# Reshaping an antibody against maize glutathione S-transferase 1

A phenylalanine juts from a helix in the C-terminal domain of maize glutathione S-transferase 1, with an isoleucine and a leucine on the next turns. Together they form a greasy ridge on our target, and the binder facing it is an antibody Fv.

Target sequence: NLEEAAMVDVWIEVEANQYTAALNPILFQVLISPMLGGTTDQKVVDENLEKLKKVLEVYEARLTKCKYLAGDFLSLADLNHVSVTLCLFATPYASVLDAYPHVKAWWSGLMERPSVQKVAALMKPSA

Starting antibody: VH: EVQLVQSGAEVKKPGESLKISCKGSGYTFTKNYMGWVRQMPGKGLEWMGFIDPSDGDTNYAPSFQGQVTISADKSISTAYLQWSSLKASDTAMYYCARQIKYMGRASIVSWGQGTLVTVSS VL: DIQMTQSPSSLSASVGDRVTITCRASQSVSFFLAWYQQKPGKAPKLLIYAAEYPLSGVPSRFSGSGSGTDFTLTISSLQPEDFATYYCQQFDSLPLTFGQGTKVEIK

Modelled complex:
């Protein structure tokens, strides 16, 4: 219905403009910059880790009330987190999720789905 | 330091075969794709395709499928671009390109110096 | 195939000018866009990775922005060594596709 569709659209925007916006600079500094011959700028990493923690506080509160981000149903708003969060687990900073038990349970539930596991297998680094 | 060193310039006639090479160093050859990019005289850049050197799997841009063969010999960290029968329209600069994997995509991050291929009767 | 359209095709500007080059994708490519600089007779080099991340050693006057379908490369104060052709390229999906290029000339 329109209310559920609007909520999905809201959380898709939160993923893009809040979650991924905080996470991408970390992923670039830790995973990409070294492959391009640069170094990790730890100040950028630390600043964006603090932003990510604030986003995760919002996520934690939301997920105490709903099974998934947009409601009690799985949607694209949840699935859009899969690729970028898998990259987070390739860094030393995945432990940031440990302080947010509902976020962690939400992520674990997503990873138990066969369709998500298939995406994860396709994203494995070749080494 | 990543280096991609290509074989030298070629002058060929239509109908002749050709195999040009690109040797990668300064990184683990099998962990990245090796792509090829064509630049015709005075024109822009065209991605032709790439190979995964770890298993030999290739992907070609549609306009180059069946027109060239991309291959690799991982034992010597070398990729190849090959034509069975050259045409005058194959006259171009050809760059090899190291492509790194990220989020299931592969972007070009390093370029060879280019190999000029001239095909004229 | 995703078509990448650059604007303008060429431009002339004076040293010190602010230069803006745009790139439009025929469908969303998210942030999977790169900018390359190619000087005459040389191989291209990667300038901006993933829409907004300049490589180490790229002068601070170069910046990238945008997501989805519309992207911009900005040179805040053009220098004589910036005389080159600039290409955008999407790497969201295969085949990888380049814009047609923008030639930057110094007046």
């Amino acid at each position: 219905n329109l209310e559920e569709a609007a909520m999905v659209d809201v959380w898709i925007e939160v993923e893009a403009n809040q979650y991924t916006a905080a996470l991408n600079p970390i992923l670039f500094q830790v995973l990409i910059s070294p492959m391009l011959g640069g170094t990790t700028d730890q100040k950028v990493v630390d600043e964006n880790l603090e932003k990510l923690k604030k986003v995760l506080e919002v996520y934690e509160a939301r997920l105490t009330k709903c099974k998934y981000l947009a409601g009690d149903f799985l949607s694209l708003a949840d699935l859009n987190h899969v690729s970028v969060t898998l990259c987070l687990f390739a860094t030393p900073y995945a432990s940031v999720l440990d302080a947010y038990p509902h976020v962690k349970a939400w992520w674990s539930g997503l990873m138990e789905r066969p369709s998500v596991q298939k995406v994860a297998a396709l994203m494995k680094p070749s080494a | 330091e990543v280096q991609l060193v290509q074989s030298g310039a070629e002058v060929k006639k239509p109908g002749e075969s050709l195999k040009i090479s690109c040797k990668g160093s300064g990184y683990t050859f099998t962990k990245n794709y090796m792509g090829w990019v064509r630049q015709m005289p005075g024109k822009g850049l065209e991605w032709m395709g790439f190979i995964d050197p770890s298993d030999g799997d290739t992907n070609y841009a549609p306009s180059f499928q069946g027109q060239v063969t991309i291959s690799a010999d991982k034992s010597i960290s070398t990729a190849y671009l090959q034509w069975s029968s050259l045409k005058a329209s194959d006259t171009a600069m050809y760059y090899c390109a190291r492509q790194i994997k990220y989020m299931g995509r592969a972007s070009i991050v390093s370029w060879g110096q280019g190999t000029l291929v001239t095909v004229s009767s | 195939d995703i078509q990448m359209t650059q604007s303008p095709s060429s431009l002339s500007a004076s040293v010190g000018d602010r230069v803006t080059i745009t790139c439009r994708a025929s469908q969303s490519v998210s942030f999977f866009l790169a900018w390359y600089q190619q000087k005459p007779g040389k191989a291209p080099k990667l300038l901006i990775y993933a829409a907004e991340y300049p490589l180490s050693g790229v002068p601070s006057r170069f910046s990238g922005s945008g997501s989805g379908t519309d992207f911009t490369l900005t040179i805040s104060s053009l220098q004589p060594e910036d005389f080159a052709t600039y290409y955008c390229q999407q790497f969201d999906s295969l085949p990888l596709t380049f814009g047609q290029g923008t030639k930057v000339e110094i007046k």

Both the structures and the changes in binding described here are computed, not measured. Antibody residues carry the prefix H: for the heavy chain or L: for the light chain, and unprefixed residues belong to the target. Numbering runs sequentially along each chain rather than following an antibody scheme.

At the start, L:Tyr49, L:Tyr53 and L:Leu55 lie along the ridge of Phe28, Ile32 and Leu36, while CDR-H3 reaches from there toward Val84, Cys87 and Met123. Each variant is built on the current lead, the best design so far, and compared with it.

## L:L55Y

L:Leu55 in CDR-L2 rests against Leu36, and here it becomes tyrosine. Predicted binding is much weaker, so leucine stays.

The tyrosine still touches Leu36 and adds a hydrogen bond to its backbone, and H:Ile100 gains contact with Ile32. But L:Tyr49 loses Leu36 and H:Met103 loses Met123. The larger ring may shift how the antibody sits, at a cost the hydrogen bond cannot repay.

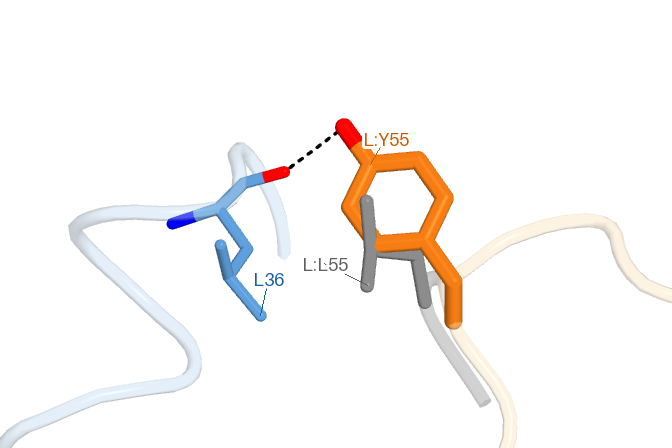
L:L55Y beside Leu36, with the old side chain in gray, the new one in orange and the target in blue. Each close-up shows one of several predicted models, with close polar atoms joined by dashes; some don't hold up in repeat predictions, and the text doesn't count them.

## H:I100T + H:Y102N + L:Y49D

In CDR-H3, H:Ile100 grazes Met35 and Leu36, while H:Tyr102 lies against Ile32 and Cys87. The framework residue L:Tyr49 covers Phe28, Ile32 and Leu36. Making all three smaller and more polar has a strongly negative predicted effect.

The antibody can no longer be placed reliably on the target. Lost hydrophobic cover is a likely cause, though no single replacement can be blamed.

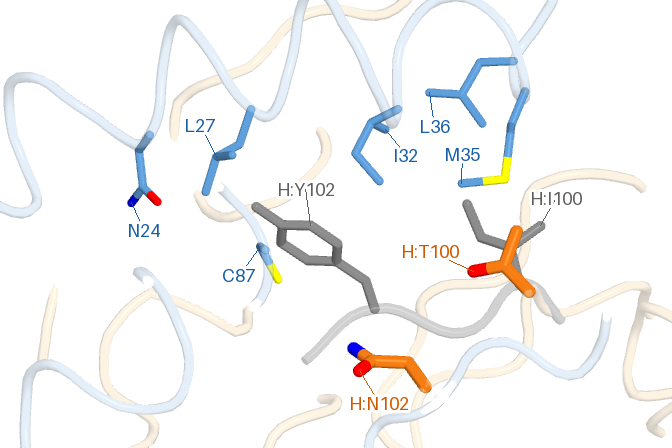
H:Y102N and H:I100T overlaid on the earlier pose, near Ile32, Met35, Leu36 and Cys87.

## L:L55D

Aspartate takes the place of L:Leu55, the neighbor of Leu36. Predicted binding is reduced.

The new side chain hardly reaches Leu36. A short, charged group prefers water and is probably a poor partner for an aliphatic surface.

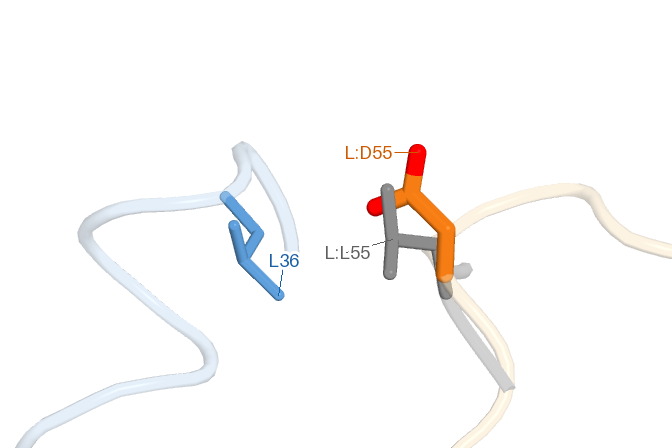
L:L55D next to Leu36.

## H:M103Y + L:L55S

H:Met103, nestled among Val84, Cys87 and Met123, becomes tyrosine, while L:Leu55 on Leu36 shrinks to serine. Predicted binding is sharply reduced.

No dependable binding arrangement emerges. Serine may give up the packing on Leu36, the ring may not fit in this setting, or both.

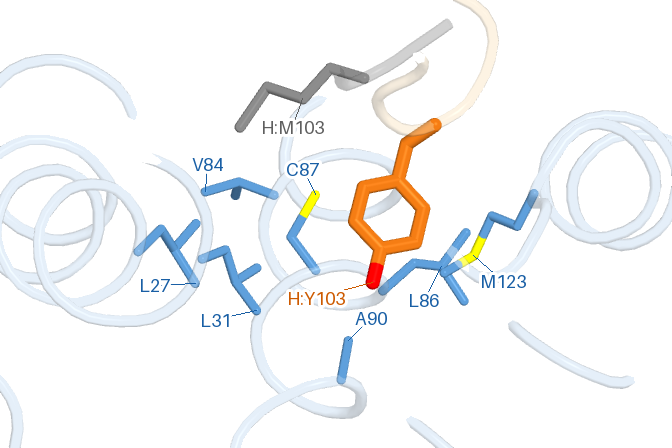
H:M103Y among Leu27, Val84, Cys87 and Met123.

## H:G104L + L:F31L + L:Y53S

H:Gly104 in CDR-H3 skims Met123, L:Phe31 in CDR-L1 touches Asn24, and L:Tyr53 in CDR-L2 leans on Pro25 and Phe28. With leucine at the first two positions and serine at the third, predicted binding is essentially unchanged. The starting antibody remains the current lead.

H:Leu104 meets Leu122 and Met123, L:Leu31 holds Asn24, and L:Ser53 keeps only Phe28. Elsewhere H:Ile100 gains Ile32, while H:Met103 loses Met123 and L:Tyr49 loses Leu36. The gains and losses may cancel.

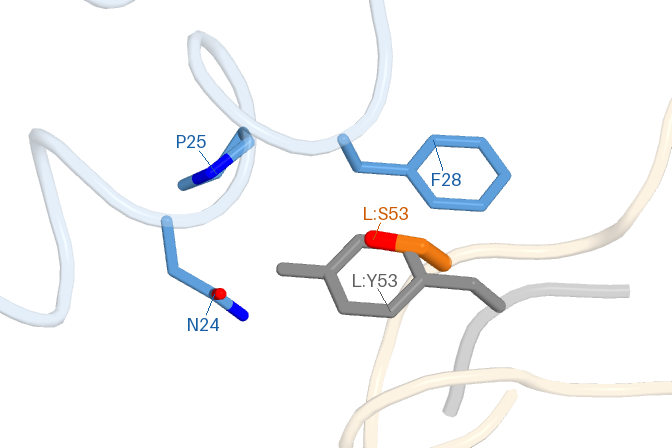
L:Y53S with Asn24, Pro25 and Phe28.

## H:I100R + L:L55A

Arginine replaces H:Ile100 at the edge of Met35 and Leu36, and alanine replaces L:Leu55 on Leu36. Predicted binding is far weaker.

The position of the antibody becomes uncertain. Adding charge beside a nonpolar patch while trimming one of its partners could harm it from both sides.

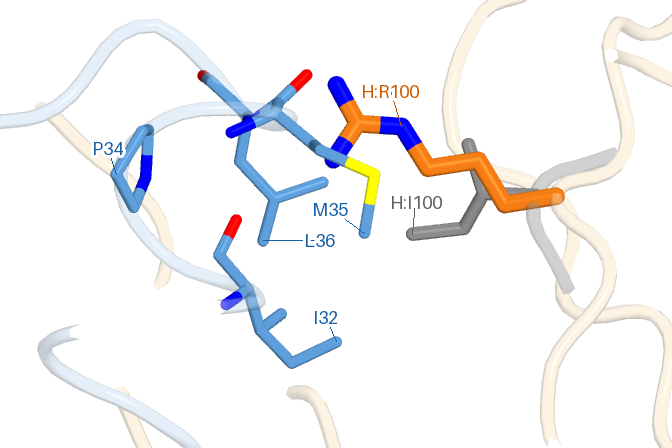
H:I100R superimposed on the earlier pose, with Ile32, Pro34, Met35 and Leu36.

## H:I100E + H:Y102T + L:S56K

This variant puts glutamate at H:Ile100, near Met35 and Leu36, and threonine at H:Tyr102, which spans Ile32 and Cys87. L:Ser56, just brushing the loop residue Gly38, becomes lysine. The predicted effect is large and negative.

The modelled complex is too uncertain to read contacts from. The loss of hydrophobic side chains from CDR-H3 is a plausible cause, but the lysine may contribute.

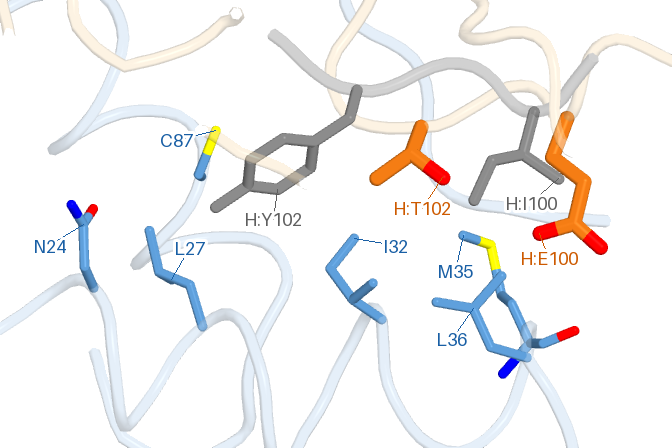
H:Y102T and H:I100E near Ile32, Met35, Leu36 and Cys87.

## H:Y102G + H:M103K

Between them, H:Tyr102 and H:Met103 contact Ile32, Val84, Cys87 and Met123. Changing them to glycine and lysine greatly reduces predicted binding.

The antibody finds no convincing placement. Glycine removes a ring and may loosen the loop, while lysine would bring charge onto a largely nonpolar surface.

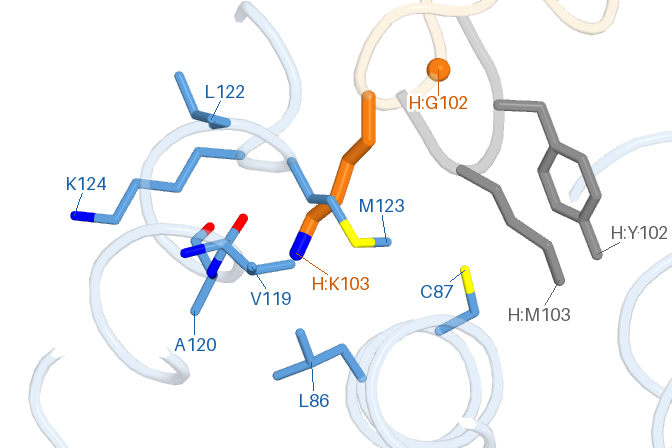
H:M103K and H:Y102G laid over the earlier pose, near Cys87, Leu122 and Met123.

## L:F31T + L:Y49E

L:Phe31 on Asn24 becomes threonine, and L:Tyr49 on Phe28, Ile32 and Leu36 becomes glutamate. Predicted binding is weaker.

Threonine only grazes Asn24, and glutamate keeps Phe28 and Leu36 but misses Ile32. H:Met103 also trades Val84 and Met123 for Leu27. The aromatic rings probably cover this helix better, though their separate shares are unknown.

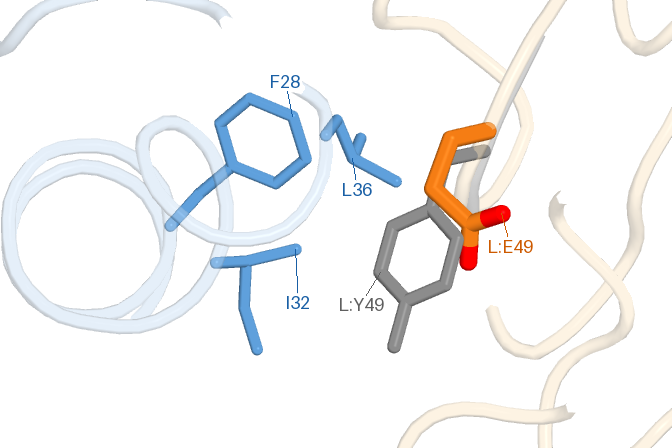
L:Y49E facing Phe28, Ile32 and Leu36.

## H:I100K

H:Ile100, with its light touch on Met35 and Leu36, is replaced on its own by lysine. Predicted binding is drastically reduced, and the starting design is still the current lead.

This replacement alone leaves the complex without a reliable arrangement, which such faint contacts do not explain. Isoleucine may support the shape of CDR-H3, or sit where polar groups are poorly hydrated. Either would fit the earlier variants carrying threonine, arginine or glutamate here.

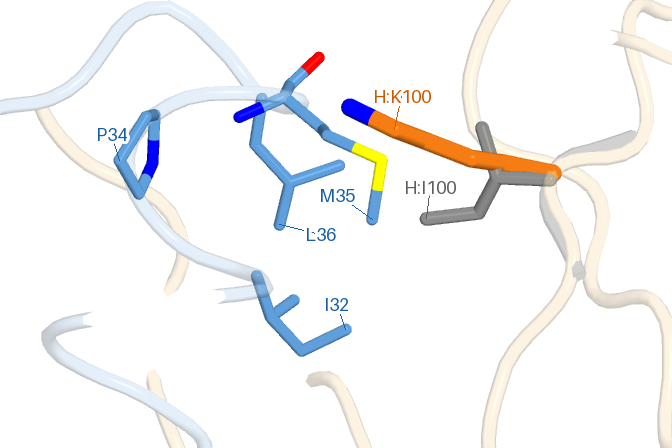
H:I100K placed on the earlier pose, beside Ile32, Pro34, Met35 and Leu36.

## H:K101E + H:M103Q

H:Lys101 in CDR-H3 makes only glancing contact with Met35 and Ser126, whereas H:Met103 sits against Val84, Cys87 and Met123. They become glutamate and glutamine. Predicted binding is improved, and this variant becomes the current lead.

H:Glu101 lies against Met123 and Lys124 and hydrogen bonds to the Lys124 backbone. H:Gln103 touches Ser83 and Val84 and hydrogen bonds to Asn24 and Ser83. Nearby, H:Thr30 and H:Tyr33 engage Lys124, and H:Lys31 bonds to the Ala127 backbone. An acid probably suits the neighborhood of Lys124, and an amide can satisfy polar groups that methionine cannot, but the pair shares the credit.

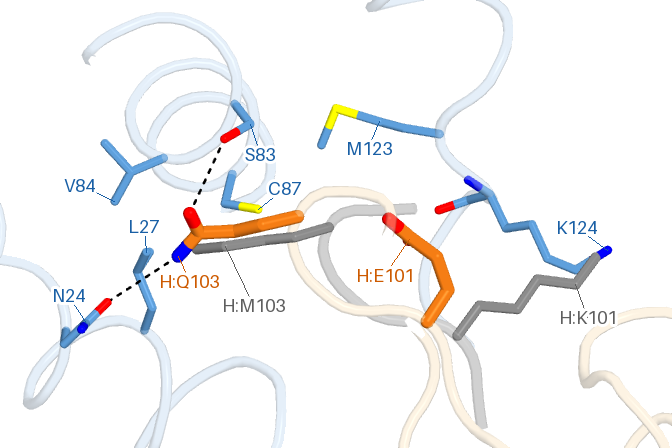
H:M103Q and H:K101E with Asn24, Ser83, Val84, Met123 and Lys124.

## L:Y53F

In the current lead, L:Tyr53 touches Phe28. Phenylalanine removes only its hydroxyl. Predicted binding is stronger, and the replacement is carried forward.

The ring now lies across Asn24, Pro25 and Phe28, suggesting that it settles more snugly without the polar tip. H:Gln103 gains a hydrogen bond to the Val84 backbone. These gains seem to outweigh the contacts lost between L:Phe31 and Asn24 and between H:Glu101 and Met123, along with the H:Lys31 hydrogen bond to Ala127.

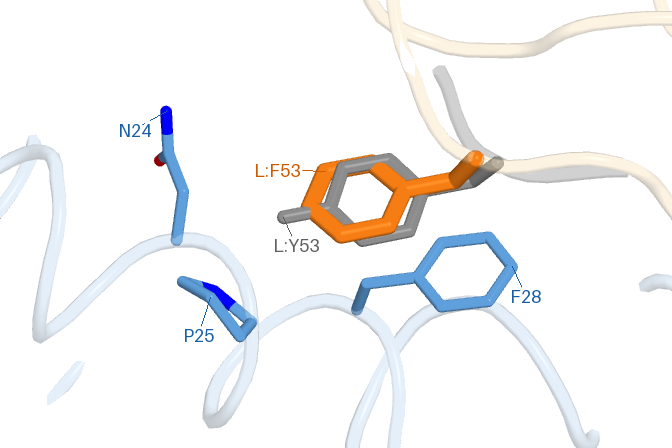
L:Y53F against Asn24, Pro25 and Phe28.

## H:E101K

H:Glu101, resting on Lys124, returns to lysine. The predicted effect is negative, so the current lead keeps glutamate.

The lysine scarcely meets Lys124 or Ser126, and H:Gln103 loses its bond to the Val84 backbone. This isolates a benefit of glutamate in this setting, plausibly because it avoids bringing two positive charges together.

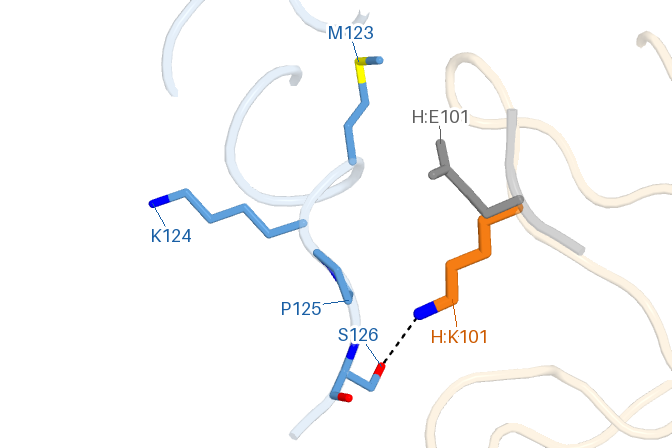
H:E101K alongside Met123, Lys124, Pro125 and Ser126.

## H:K31M + H:R105Q + L:F53A

H:Lys31 in CDR-H1 touches Ala127, H:Arg105 in CDR-H3 brushes Ser83, and L:Phe53 covers Asn24, Pro25 and Phe28. With methionine, glutamine and alanine in their places, predicted binding is much weaker.

No trustworthy complex results. Removing the ring is a natural suspect, yet an earlier combination tolerated serine there, so the heavy-chain replacements may matter too.

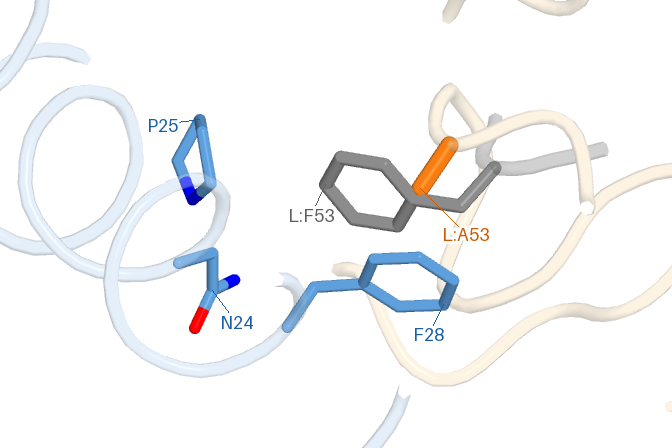
L:F53A near Asn24, Pro25 and Phe28.

## H:K31Y + H:D52E + L:Y49F

H:Lys31 on Ala127 becomes tyrosine. H:Asp52 in CDR-H2, which forms a salt bridge with Lys124, lengthens to glutamate, and L:Tyr49 on Phe28 and Ile32 loses its hydroxyl. Predicted binding is about the same, and the variant is not adopted.

Each new residue keeps its predecessor's partners, although H:Tyr102 loses Cys87. Preserving the acid and the aromatic ring probably preserves their roles.

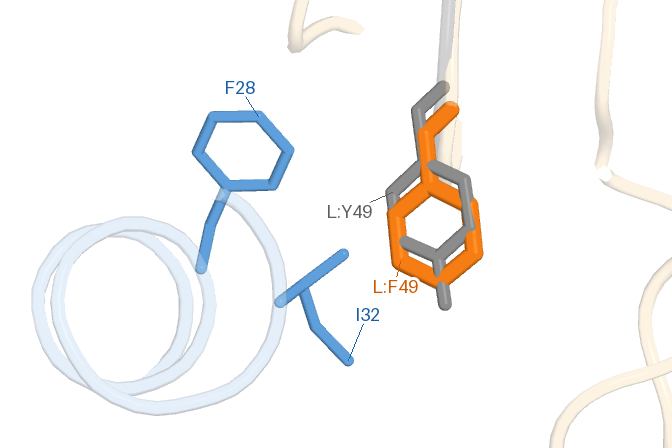
L:Y49F beside Phe28 and Ile32.

## H:E101K + H:Q103Y + H:A106V

H:Glu101 on Lys124 becomes lysine. Tyrosine replaces H:Gln103, which hydrogen bonds to Asn24, Ser83 and the Val84 backbone and also touches Cys87. H:Ala106, a CDR-H3 residue with no consistent target partner, becomes valine. Predicted binding is improved, making this the current lead.

H:Tyr103 keeps a hydrogen bond to Asn24 and fits against Leu27, Ser83, Val84 and Cys87. H:Lys101 bonds to the Leu122 backbone, while H:Val106 still lacks a steady contact. L:Phe31 regains Asn24, but H:Ile100 loses Ile32, and H:Tyr102 loses Cys87 and a hydrogen bond to Asn24.

Tyrosine may suit this mixed pocket by pairing a broad face with a polar tip, and valine might shape the loop. Neither is isolated here. Context evidently matters, since predicted binding is reduced by H:E101K alone and by H:M103Y paired with L:L55S.

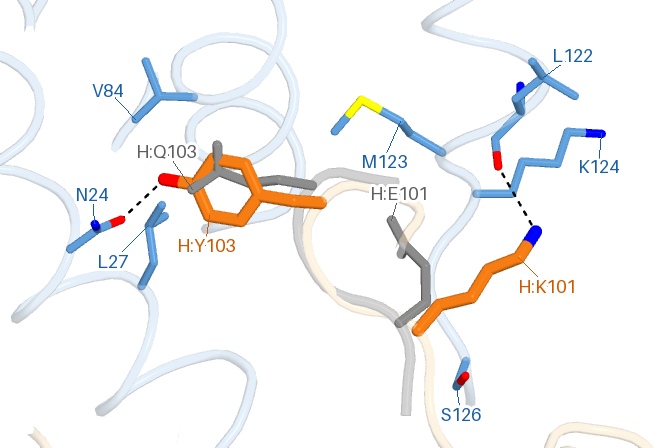
H:Q103Y and H:E101K with Asn24, Leu27, Val84, Leu122 and Lys124.

## H:K31R

H:Lys31, touching the terminal Ala127, becomes arginine and keeps its charge. Predicted binding is effectively unchanged, so lysine stays.

Arginine makes no lasting contact with the target, which suggests that touching Ala127 contributes little.

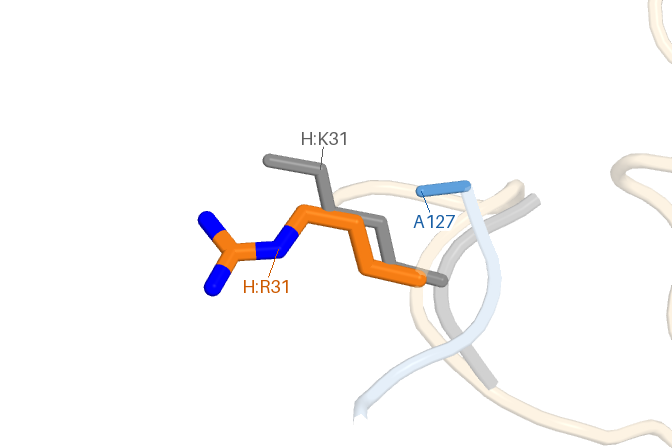
H:K31R near Ala127.

## The resulting antibody

The best design overall is the one produced by H:E101K + H:Q103Y + H:A106V. Because H:Lys101 is restored, it differs from the start by H:M103Y + H:A106V + L:Y53F. Its predicted binding is far stronger than the starting antibody's, and its interface is modelled with confidence.

Final antibody: VH: EVQLVQSGAEVKKPGESLKISCKGSGYTFTKNYMGWVRQMPGKGLEWMGFIDPSDGDTNYAPSFQGQVTISADKSISTAYLQWSSLKASDTAMYYCARQIKYYGRVSIVSWGQGTLVTVSS VL: DIQMTQSPSSLSASVGDRVTITCRASQSVSFFLAWYQQKPGKAPKLLIYAAEFPLSGVPSRFSGSGSGTDFTLTISSLQPEDFATYYCQQFDSLPLTFGQGTKVEIK

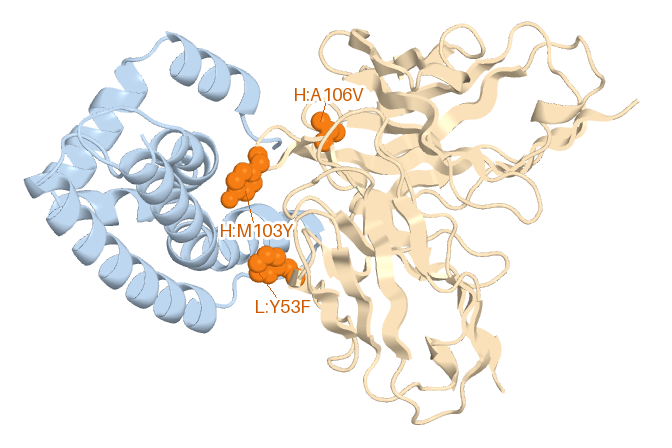
The whole final complex, with the target in pale blue, the antibody in pale orange and side chains that differ from the start as orange spheres.

## What this target wants from a binder

The predictions favor hydrophobic cover along the helix from Asn24 to Leu36. That means phenylalanine at L:53 over Pro25 and Phe28, an aromatic ring at L:49 over Phe28 and Ile32, and leucine at L:55, which shares Leu36 with H:Val109. In CDR-H3, they favor keeping H:Ile100 beside Met35 and H:Tyr102 against Leu27 and Ile32, although the tyrosine is only ever replaced in combinations.

At H:103, the favored designs carry a side chain that both packs near Val84 and hydrogen bonds to Asn24. Glutamine does so alongside H:Glu101, and tyrosine does so in the best design alongside H:Lys101 and H:Val106. The peripheral H:31 appears more permissive.

The predictions argue against charge at H:100, against a bulky ring or a short acid at L:55, and against exchanging several interface rings for small or polar residues at once. A new hydrogen bond does not guarantee stronger predicted binding, and a faint contact does not make a residue safe to replace.